Substitutions in a minibinder against a Lactobacillaceae carboxymuconolactone decarboxylase-like protein

The target was a carboxymuconolactone decarboxylase-like domain-containing protein from Lactobacillaceae, possibly a single domain of it.

Target sequence: MTEQSVLAGFDRRTCPLVRAVDHAGAMHLTRERLLIPLIASICQGTISPIAAQTETVLAVGVAPEIVLEVVYQLTPVVGTLRVSQALPAIQQVFTDQHVTLAAAAPDQAPDFGEQTQAELYGTEIKHLLHDLPDGAGDFIPAALTNHFFNDYYRYGVLSVKDRERYELLALITLNVDFQIKAHARGSLKAGNTESELVWSAIQLLPYIGFPLVINSVRVIHDAATALAE

Starting minibinder sequence: DDDDDDDDDRFERLFERLAARMPDFSLLEFAFWAVYENNRKSFPPRKLARLRAIFRRAWRERFGDEDADEFDELLRR

Structure prediction before any mutation:
Amino acid sequence: MTEQSVLAGFDRRTCPLVRAVDHAGAMHLTRERLLIPLIASICQGTISPIAAQTETVLAVGVAPEIVLEVVYQLTPVVGTLRVSQALPAIQQVFTDQHVTLAAAAPDQAPDFGEQTQAELYGTEIKHLLHDLPDGAGDFIPAALTNHFFNDYYRYGVLSVKDRERYELLALITLNVDFQIKAHARGSLKAGNTESELVWSAIQLLPYIGFPLVINSVRVIHDAATALAE
Amino acid sequence: DDDDDDDDDRFERLFERLAARMPDFSLLEFAFWAVYENNRKSFPPRKLARLRAIFRRAWRERFGDEDADEFDELLRR
């Protein structure tokens, strides 16, 4: 037996999985699946891979505006600090590649957030939280409508369908069971197929491990079965 | 006119940067397959060969000469 570096030993064990997952992803998803490793890094607060992951996504032709909208909409799921710490690396890649950004135009409908949320989730969050003290049961549902569904989803650069799929992947990465179940249903209602959601969740596998992915694909399947009834 | 020369080899430079700086080889390999497979039909054969050579060199540096044939096997898929 020959001695190996610590890094070579790790890479021999991990590269086959990353390759297999990406190869399978290419058969079932579009090239925009390459955003999924970037989503995982940001949601886990990992900074070192972000520049390389951004360069890779741009290199395959994903529009810079799509990259930014995907990154921005992680904010209501993971908080401002994890997203803001990722932005300098993304900005540097855009600067180095002379990216010129087009201004995003929001949908100006005055009740956009309410309509979008109602179509996907109804008003269940008000019922779930109604018994919280001192006005909290009103505040959180209103903030969700206004500062998640309205403030982020009204930018047409990303469709509601794609936004729901990427939010589900962020929630899976965080391992938040209630929200994973809700967004699995919402993502299907937004027009994603079970196959799209399952294969997207599988793209997370090298970065979040088998237990989270196995649990999540079971949740997606159960949601799809329930909606078919 | 300098822009045209830089655009012609931007992926080669990306792979060289990743090979030199990334502790996790899977990020370099992920980037390689993403670019190579997405552009297999559109890039000239010489450009594809240059990309393969850079990645093969990085593979050999990480895994040694004993594993070089594994890379060639992967390209047959």
């Amino acid at each position: 037996m020959t001695e190996q570096s610590v890094l070579a030993g790790f890479d021999r064990r991990t590269c086959p999985l990353v390759r297999a997952v990406d190869h399978a992803g290419a058969m079932h998803l579009t090239r925009e699946r390459l955003l999924i490793p970037l989503i995982a890094s940001i949601c886990q607060g990992t900074i070192s891979p972000i520049a390389a992951q951004t360069e890779t996504v741009l290199a395959v032709g994903v529009a810079p505006e799509i990259v930014l909208e995907v990154v921005y909409q992680l904010t209501p799921v993971v908080g401002t600090l994890r997203v803001s710490q990722a932005l300098p690396a993304i900005q540097q890649v855009f600067t180095d590649q002379h990216v010129t950004l087009a201004a995003a135009a929001p949908d100006q409908a005055p009740d956009f957030g309410e309509q979008t949320q109602a179509e996907l989730y109804g008003t269940e969050i008000k019922h779930l939280l109604h018994d919280l003290p001192d006005g909290a049961g009103d505040f959180i549902p209103a903030a969700l409508t206004n500062h998640f569904f309205n403030d982020y989803y009204r930018y047409g650069v990303l469709s509601v369908k794609d936004r729901e799929r990427y939010e589900l992947l962020a929630l899976i990465t965080l391992n938040v069971d209630f929200q994973i179940k809700a967004h699995a249903r919402g993502s299907l209602k937004a027009g994603n197929t079970e196959s799209e959601l399952v294969w997207s969740a599988i793209q997370l596998l090298p970065y979040i491990g088998f237990p989270l992915v196995i649990n999540s694909v079971r949740v997606i399947h159960d949601a799809a079965t329930a909606l078919a009834e | 006119d300098d822009d045209d020369d830089d655009d012609d080899d931007r992926f080669e430079r990306l792979f060289e940067r990743l090979a030199a700086r990334m502790p996790d080889f899977s990020l370099l390999e992920f980037a390689f397959w993403a670019v190579y497979e997405n552009n297999r039909k559109s890039f000239p054969p010489r450009k594809l060969a240059r990309l393969r050579a850079i990645f093969r060199r990085a593979w050999r540096e990480r895994f040694g000469d004993e594993d070089a044939d594994e890379f060639d096997e992967l390209l047959r898929r």

All structures and binding outcomes described here are computational predictions, and none came from an experiment.

One would expect the F11->Y + R62->I + L74->V variant to bind more weakly than its parent, the starting design. In the parent, binder F11 lay against target A59, and binder L74 against target R19. Binder R62 touched target L7 and A8 and formed a salt bridge with D11. Isoleucine cannot make that bridge, valine has less reach than leucine, and tyrosine adds a polar group to a nonpolar contact. Any of these could have mattered, but the variant could not be placed reliably on the target, and the parent was kept.

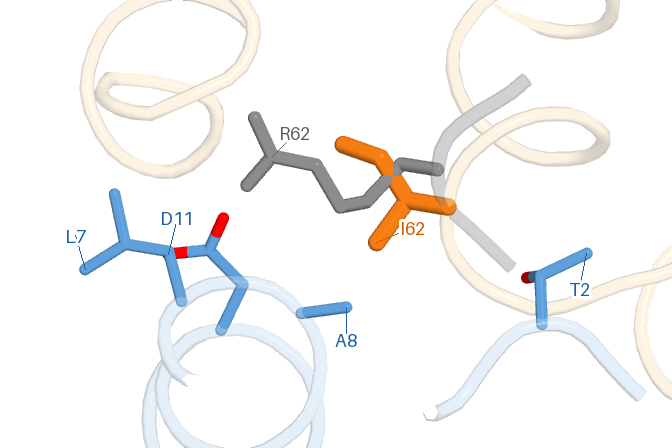
Binder R62->I near target T2, L7, A8 and D11, with the old side chain in gray, the new one in orange and target residues in blue. Each close-up shows one of several predicted models, with close polar atoms joined by dashes; the text follows the consensus of the predictions, so the two can differ.

The F25->Y + E29->D + F30->P variant, set against the parent, was a weaker predicted binder. All three positions lay in the binder's second helix. F25 rested on target D11 and C15, E29 formed a salt bridge with target R19, and F30 sat among target V18, D22, L34, P37 and T56. Proline removes the ring and tends to disrupt a helix, while aspartate holds its charge on a shorter arm than glutamate. With no dependable model of the complex, these remained possible causes only, and the variant was dropped.

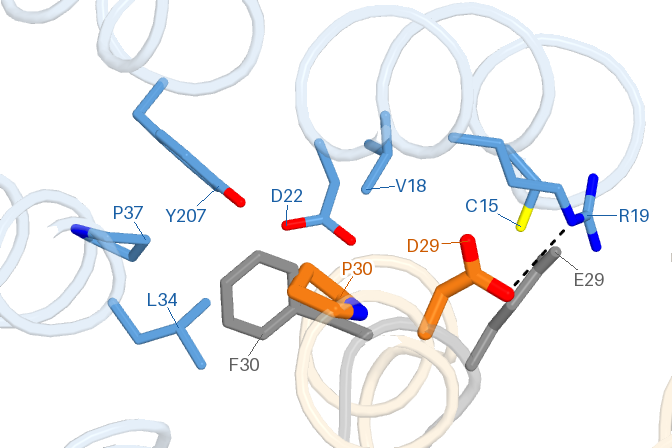
Binder F30->P and E29->D near target C15, V18, R19, D22, L34, P37 and Y207.

When M22->Q + N38->T was applied to the binder, predicted binding stayed about flat. Binder position 22, in a loop, made no lasting contact with either side chain. In the second helix, N38 had leaned on target V60 and hydrogen-bonded to its backbone, whereas T38 only grazed it. That hydrogen bond apparently contributed little, and the parent was unchanged.

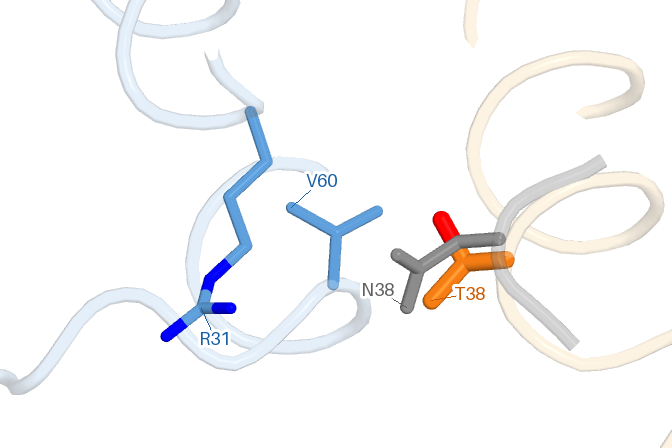
Binder N38->T near target R31 and V60.

With N38->T alone, one would expect binding about as tight as the parent's. Binder T38 again lost the hydrogen bond and only brushed target V60. This made it unlikely that M22->Q had been masking a gain or a loss in the previous variant. The substitution was not carried forward from here.

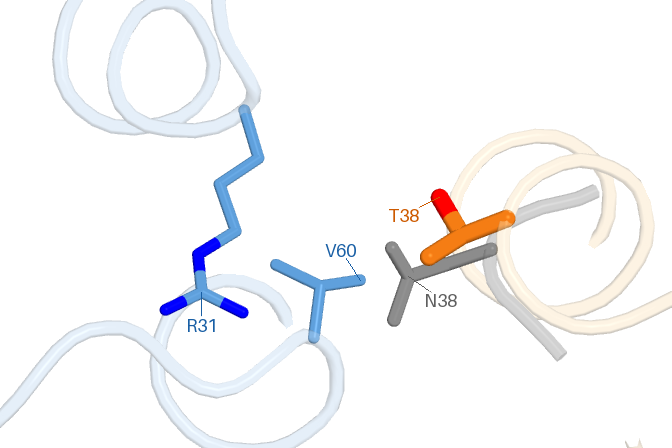
Binder N38->T, as a single substitution, beside target R31 and V60.

The F25->Y variant was modelled as a weaker binder than the parent and was discarded. Besides lying against target D11 and C15, binder F25 had made a backbone hydrogen bond to D11. Tyrosine differs only by a hydroxyl, which may have lacked room or a polar partner, although the binding geometry was too uncertain to tell. This substitution was unfavorable by itself, so the earlier decline with F25->Y + E29->D + F30->P could not simply be blamed on the proline.

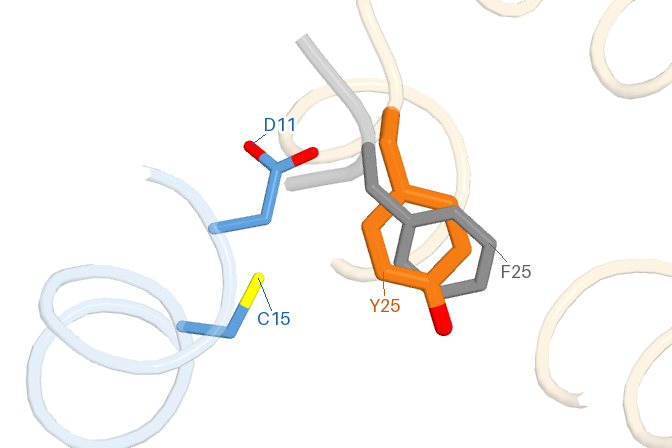
Binder F25->Y near target D11 and C15.

When R17->Y + R77->K was introduced, computed binding went down. R17, in the binder's first helix, had formed a salt bridge with target E55, while R77, at the binder's C terminus, had no stable contact. Losing the positive charge opposite E55 was the likelier cause, but the substitutions were not separated and the variant had no well-defined placement. The parent was retained.

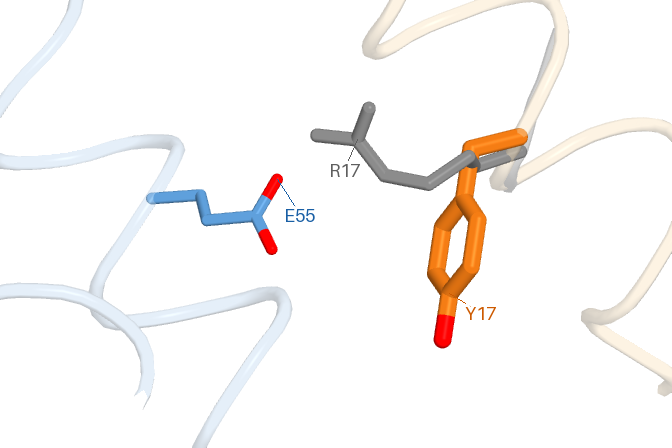
Binder R17->Y near target E55, with the variant superimposed on the parent's pose.

One would expect the L14->I + D24->S + V35->I variant to bind about as tightly as the parent. Binder L14 had lain against target E55, and binder V35 had just reached target A59 and V60. Binder D24, in a loop, had sat close to the like charge of target D11. Serine should relieve that repulsion, yet no net benefit appeared. The variant's position on the target was uncertain, so its new contacts could not be judged, and it was not adopted.

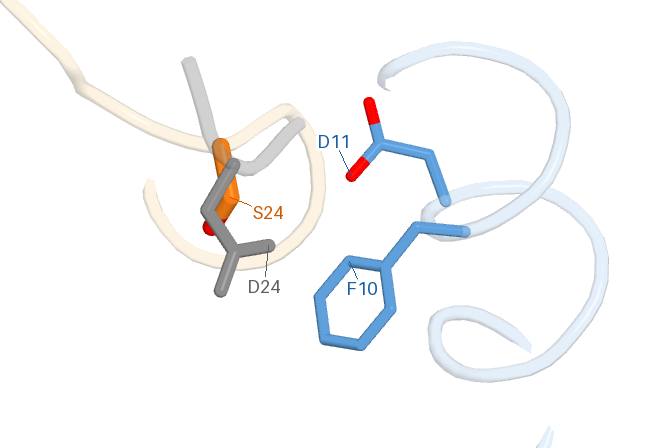
Binder D24->S near target F10 and D11.

The D65->E variant, compared with the parent, was a roughly equivalent binder in the prediction. D65, in the binder's fourth helix, made no persistent contact with the target, and glutamate preserved its charge. Little effect from such a change was chemically reasonable, although this model also left the binding geometry unresolved. The parent stayed in place.

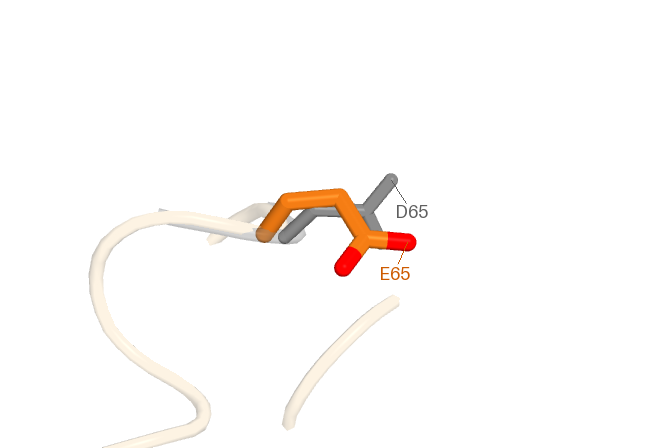
Binder D65->E, with no target residue close enough to be drawn.

When A31->I + A34->L was applied, predicted binding fell. Both alanines faced the target from the binder's second helix, A31 against target T56 and A34 against target L34. Where a methyl group already touches the opposing surface, a larger branched side chain can push the helix away. Crowding at one or both sites was therefore plausible, but there was no trustworthy structure to confirm it. Both alanines were kept.

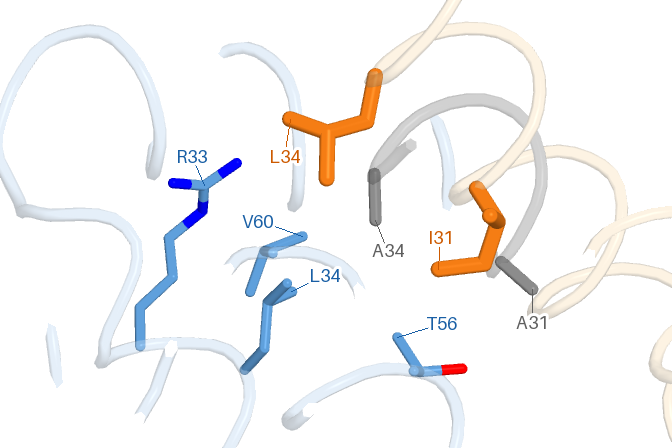
Binder A34->L and A31->I near target R33, L34, T56 and V60.

One would expect weaker binding from the F30->Y + R62->K variant than from the parent. The ring of binder F30 had occupied a largely nonpolar patch that included target V18, L34 and P37, where a hydroxyl could be costly to bury. Lysine at binder position 62 kept the charge that had paired with target D11, but lacked arginine's broad hydrogen-bonding tip. The complex could not be modelled with confidence, neither substitution could be singled out, and the variant was set aside.

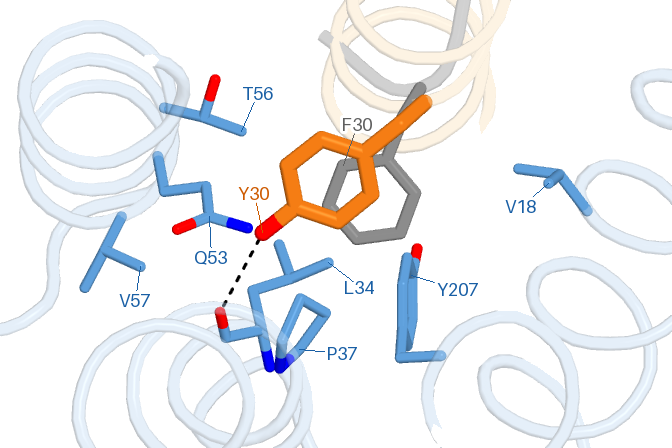
Binder F30->Y among target V18, L34, P37, Q53, T56, V57 and Y207.

The L14->R variant, set against the parent, was a far stronger predicted binder. In the binder's first helix, L14 had pressed a nonpolar side chain against the acidic target E55. R14 instead hydrogen-bonded to the backbone of target A59, and the binder shifted on the target. Binder L18 moved from target A52 onto E55 and A59, and binder R21 came to rest against E55. Binder F11 left target A59, and binder D24 was no longer close to the like charge of target D11.

A long, positively charged hydrogen-bond donor probably suited this spot better than leucine, though the gain may have owed as much to the rearranged interface as to the new bond. This variant became the parent.

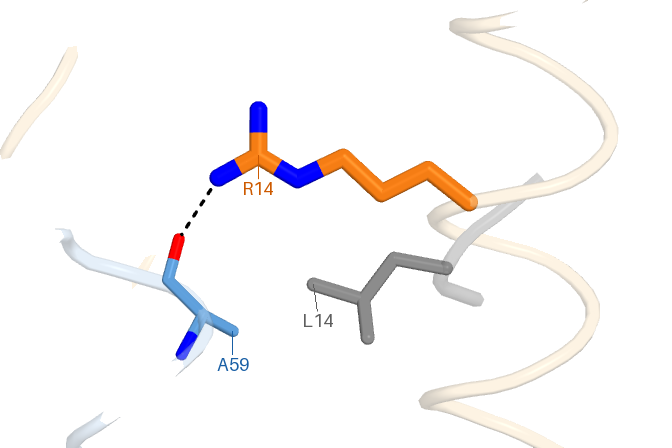
Binder L14->R near target A59, with the previous binder superimposed on the new pose.

When R14->K + E37->N was applied to this parent, computed binding went up. Binder K14 preserved the hydrogen bond to the backbone of target A59, so arginine was not unique in making it. In the binder's second helix, E37 had hydrogen-bonded to target H23 and touched A26, whereas N37 hydrogen-bonded to target D22. A neutral amide can donate a hydrogen bond to an aspartate that glutamate would repel, which may have helped. The gain could be credited only to the pair, and both substitutions were carried forward.

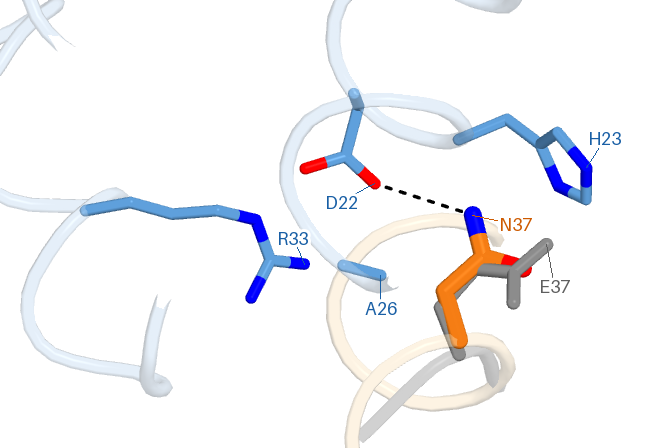
Binder E37->N near target D22, H23, A26 and R33.

One would expect the K14->Q + V35->I + L74->F variant to bind less tightly than the new parent. Binder Q14 held no consistent contact, so the hydrogen bond to target A59 was gone, and binder L18 also lost touch with A59. Binder I35 now lay against A59, and F74 rested on target R19 as leucine had. Binder F30 gained contact with target P37, and binder E70 formed a salt bridge with target R12, but these additions did not compensate. The shorter, uncharged side chain at position 14 was the most plausible cause, though it was not tested alone. The parent was kept.

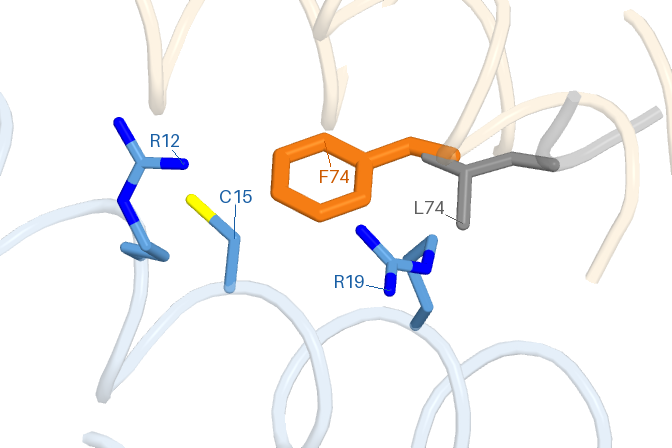
Binder L74->F near target R12, C15 and R19.

The N38->T variant, made this time on the parent carrying K14 and N37, was a stronger predicted binder. Here binder N38 merely touched target V60, without the backbone hydrogen bond it had made in the starting design. T38 lay against both target R31 and V60 and hydrogen-bonded to target R33, while binder F30 lost contact with target D22.

Threonine offers a methyl group for packing and a hydroxyl for hydrogen bonding. The shifted pose, or the neighboring N37, presumably let it reach partners that had been unavailable in the starting design, where the same substitution was neutral. A substitution can thus be worth revisiting once its surroundings change. This variant became the parent.

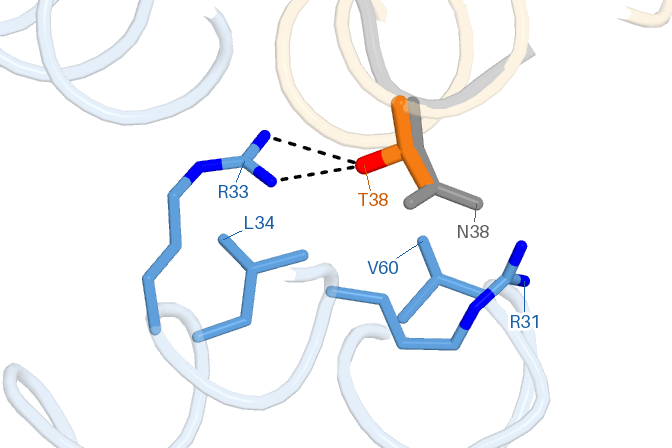
Binder N38->T near target R31, R33, L34 and V60.

When D9->A + W33->F + D67->A was applied, predicted binding rose. Binder positions 9 and 67 had no sustained target contact before or after, as the starting design's salt bridge between binder D67 and target R12 was already absent in the parent. Binder F33 lay against target R19, as W33 had. Nearby, binder E29 gained packing against R19, and binder F30 against target P37. The smaller ring may have let the second helix settle closer, and removing negative charges may have helped a very acidic binder, but the contacts did not establish which mattered. All three substitutions were kept.

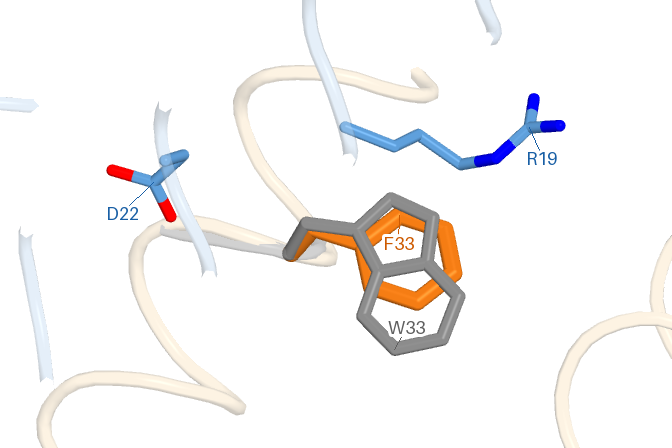
Binder W33->F near target R19 and D22.

The best design overall thus carried D9->A + L14->K + W33->F + E37->N + N38->T + D67->A. It was predicted to bind far better than the starting design, and its interface was modelled with confidence.

Final minibinder sequence: DDDDDDDDARFERKFERLAARMPDFSLLEFAFFAVYNTNRKSFPPRKLARLRAIFRRAWRERFGDEAADEFDELLRR

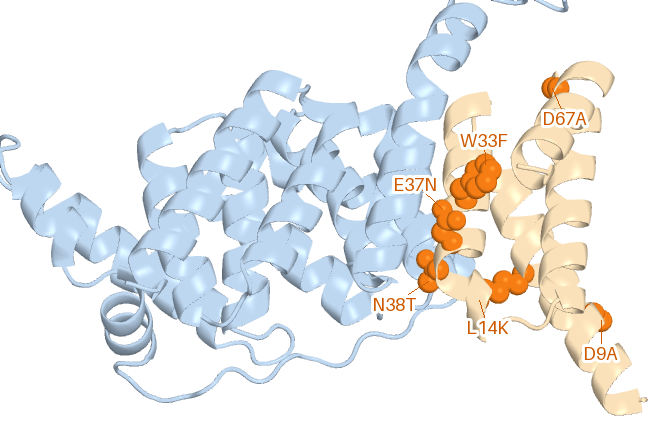
The whole final complex, with the target in pale blue, the binder in pale orange and side chains that differ from the start as orange spheres.

Against this target, the predictions favored a binder whose first helix presented long, positively charged side chains. Lysine or arginine at binder position 14 reached the backbone of target A59, and introducing arginine there was the one large step. In the final model, binder R17 formed a salt bridge with target E55, and binder R21 with both E55 and D96. Binder L18, M22, P23 and L27 supplied nonpolar packing across target P49, A52, E55 and A59.

Along the binder's second helix, the predictions favored phenylalanine at 25, against target D11 and C15, and at 30, against target V18, L34, P37 and T56, with small alanines retained at 31 and 34. Target R19 was met by the negative charge of binder E29 and by packing from F33 and L74. Compact polar residues suited the end of the helix in the final pose, with binder N37 hydrogen-bonding to target D22 and binder T38 to target R33.

The clearest thing to avoid was tyrosine at binder position 25, which lowered predicted binding on its own. The predictions also leaned against glutamine at 14, loss of the charge at 17, proline or tyrosine at 30, and added bulk at 31 and 34. These warnings were less certain, because each came from a variant with several substitutions, and most were seen only in the starting design.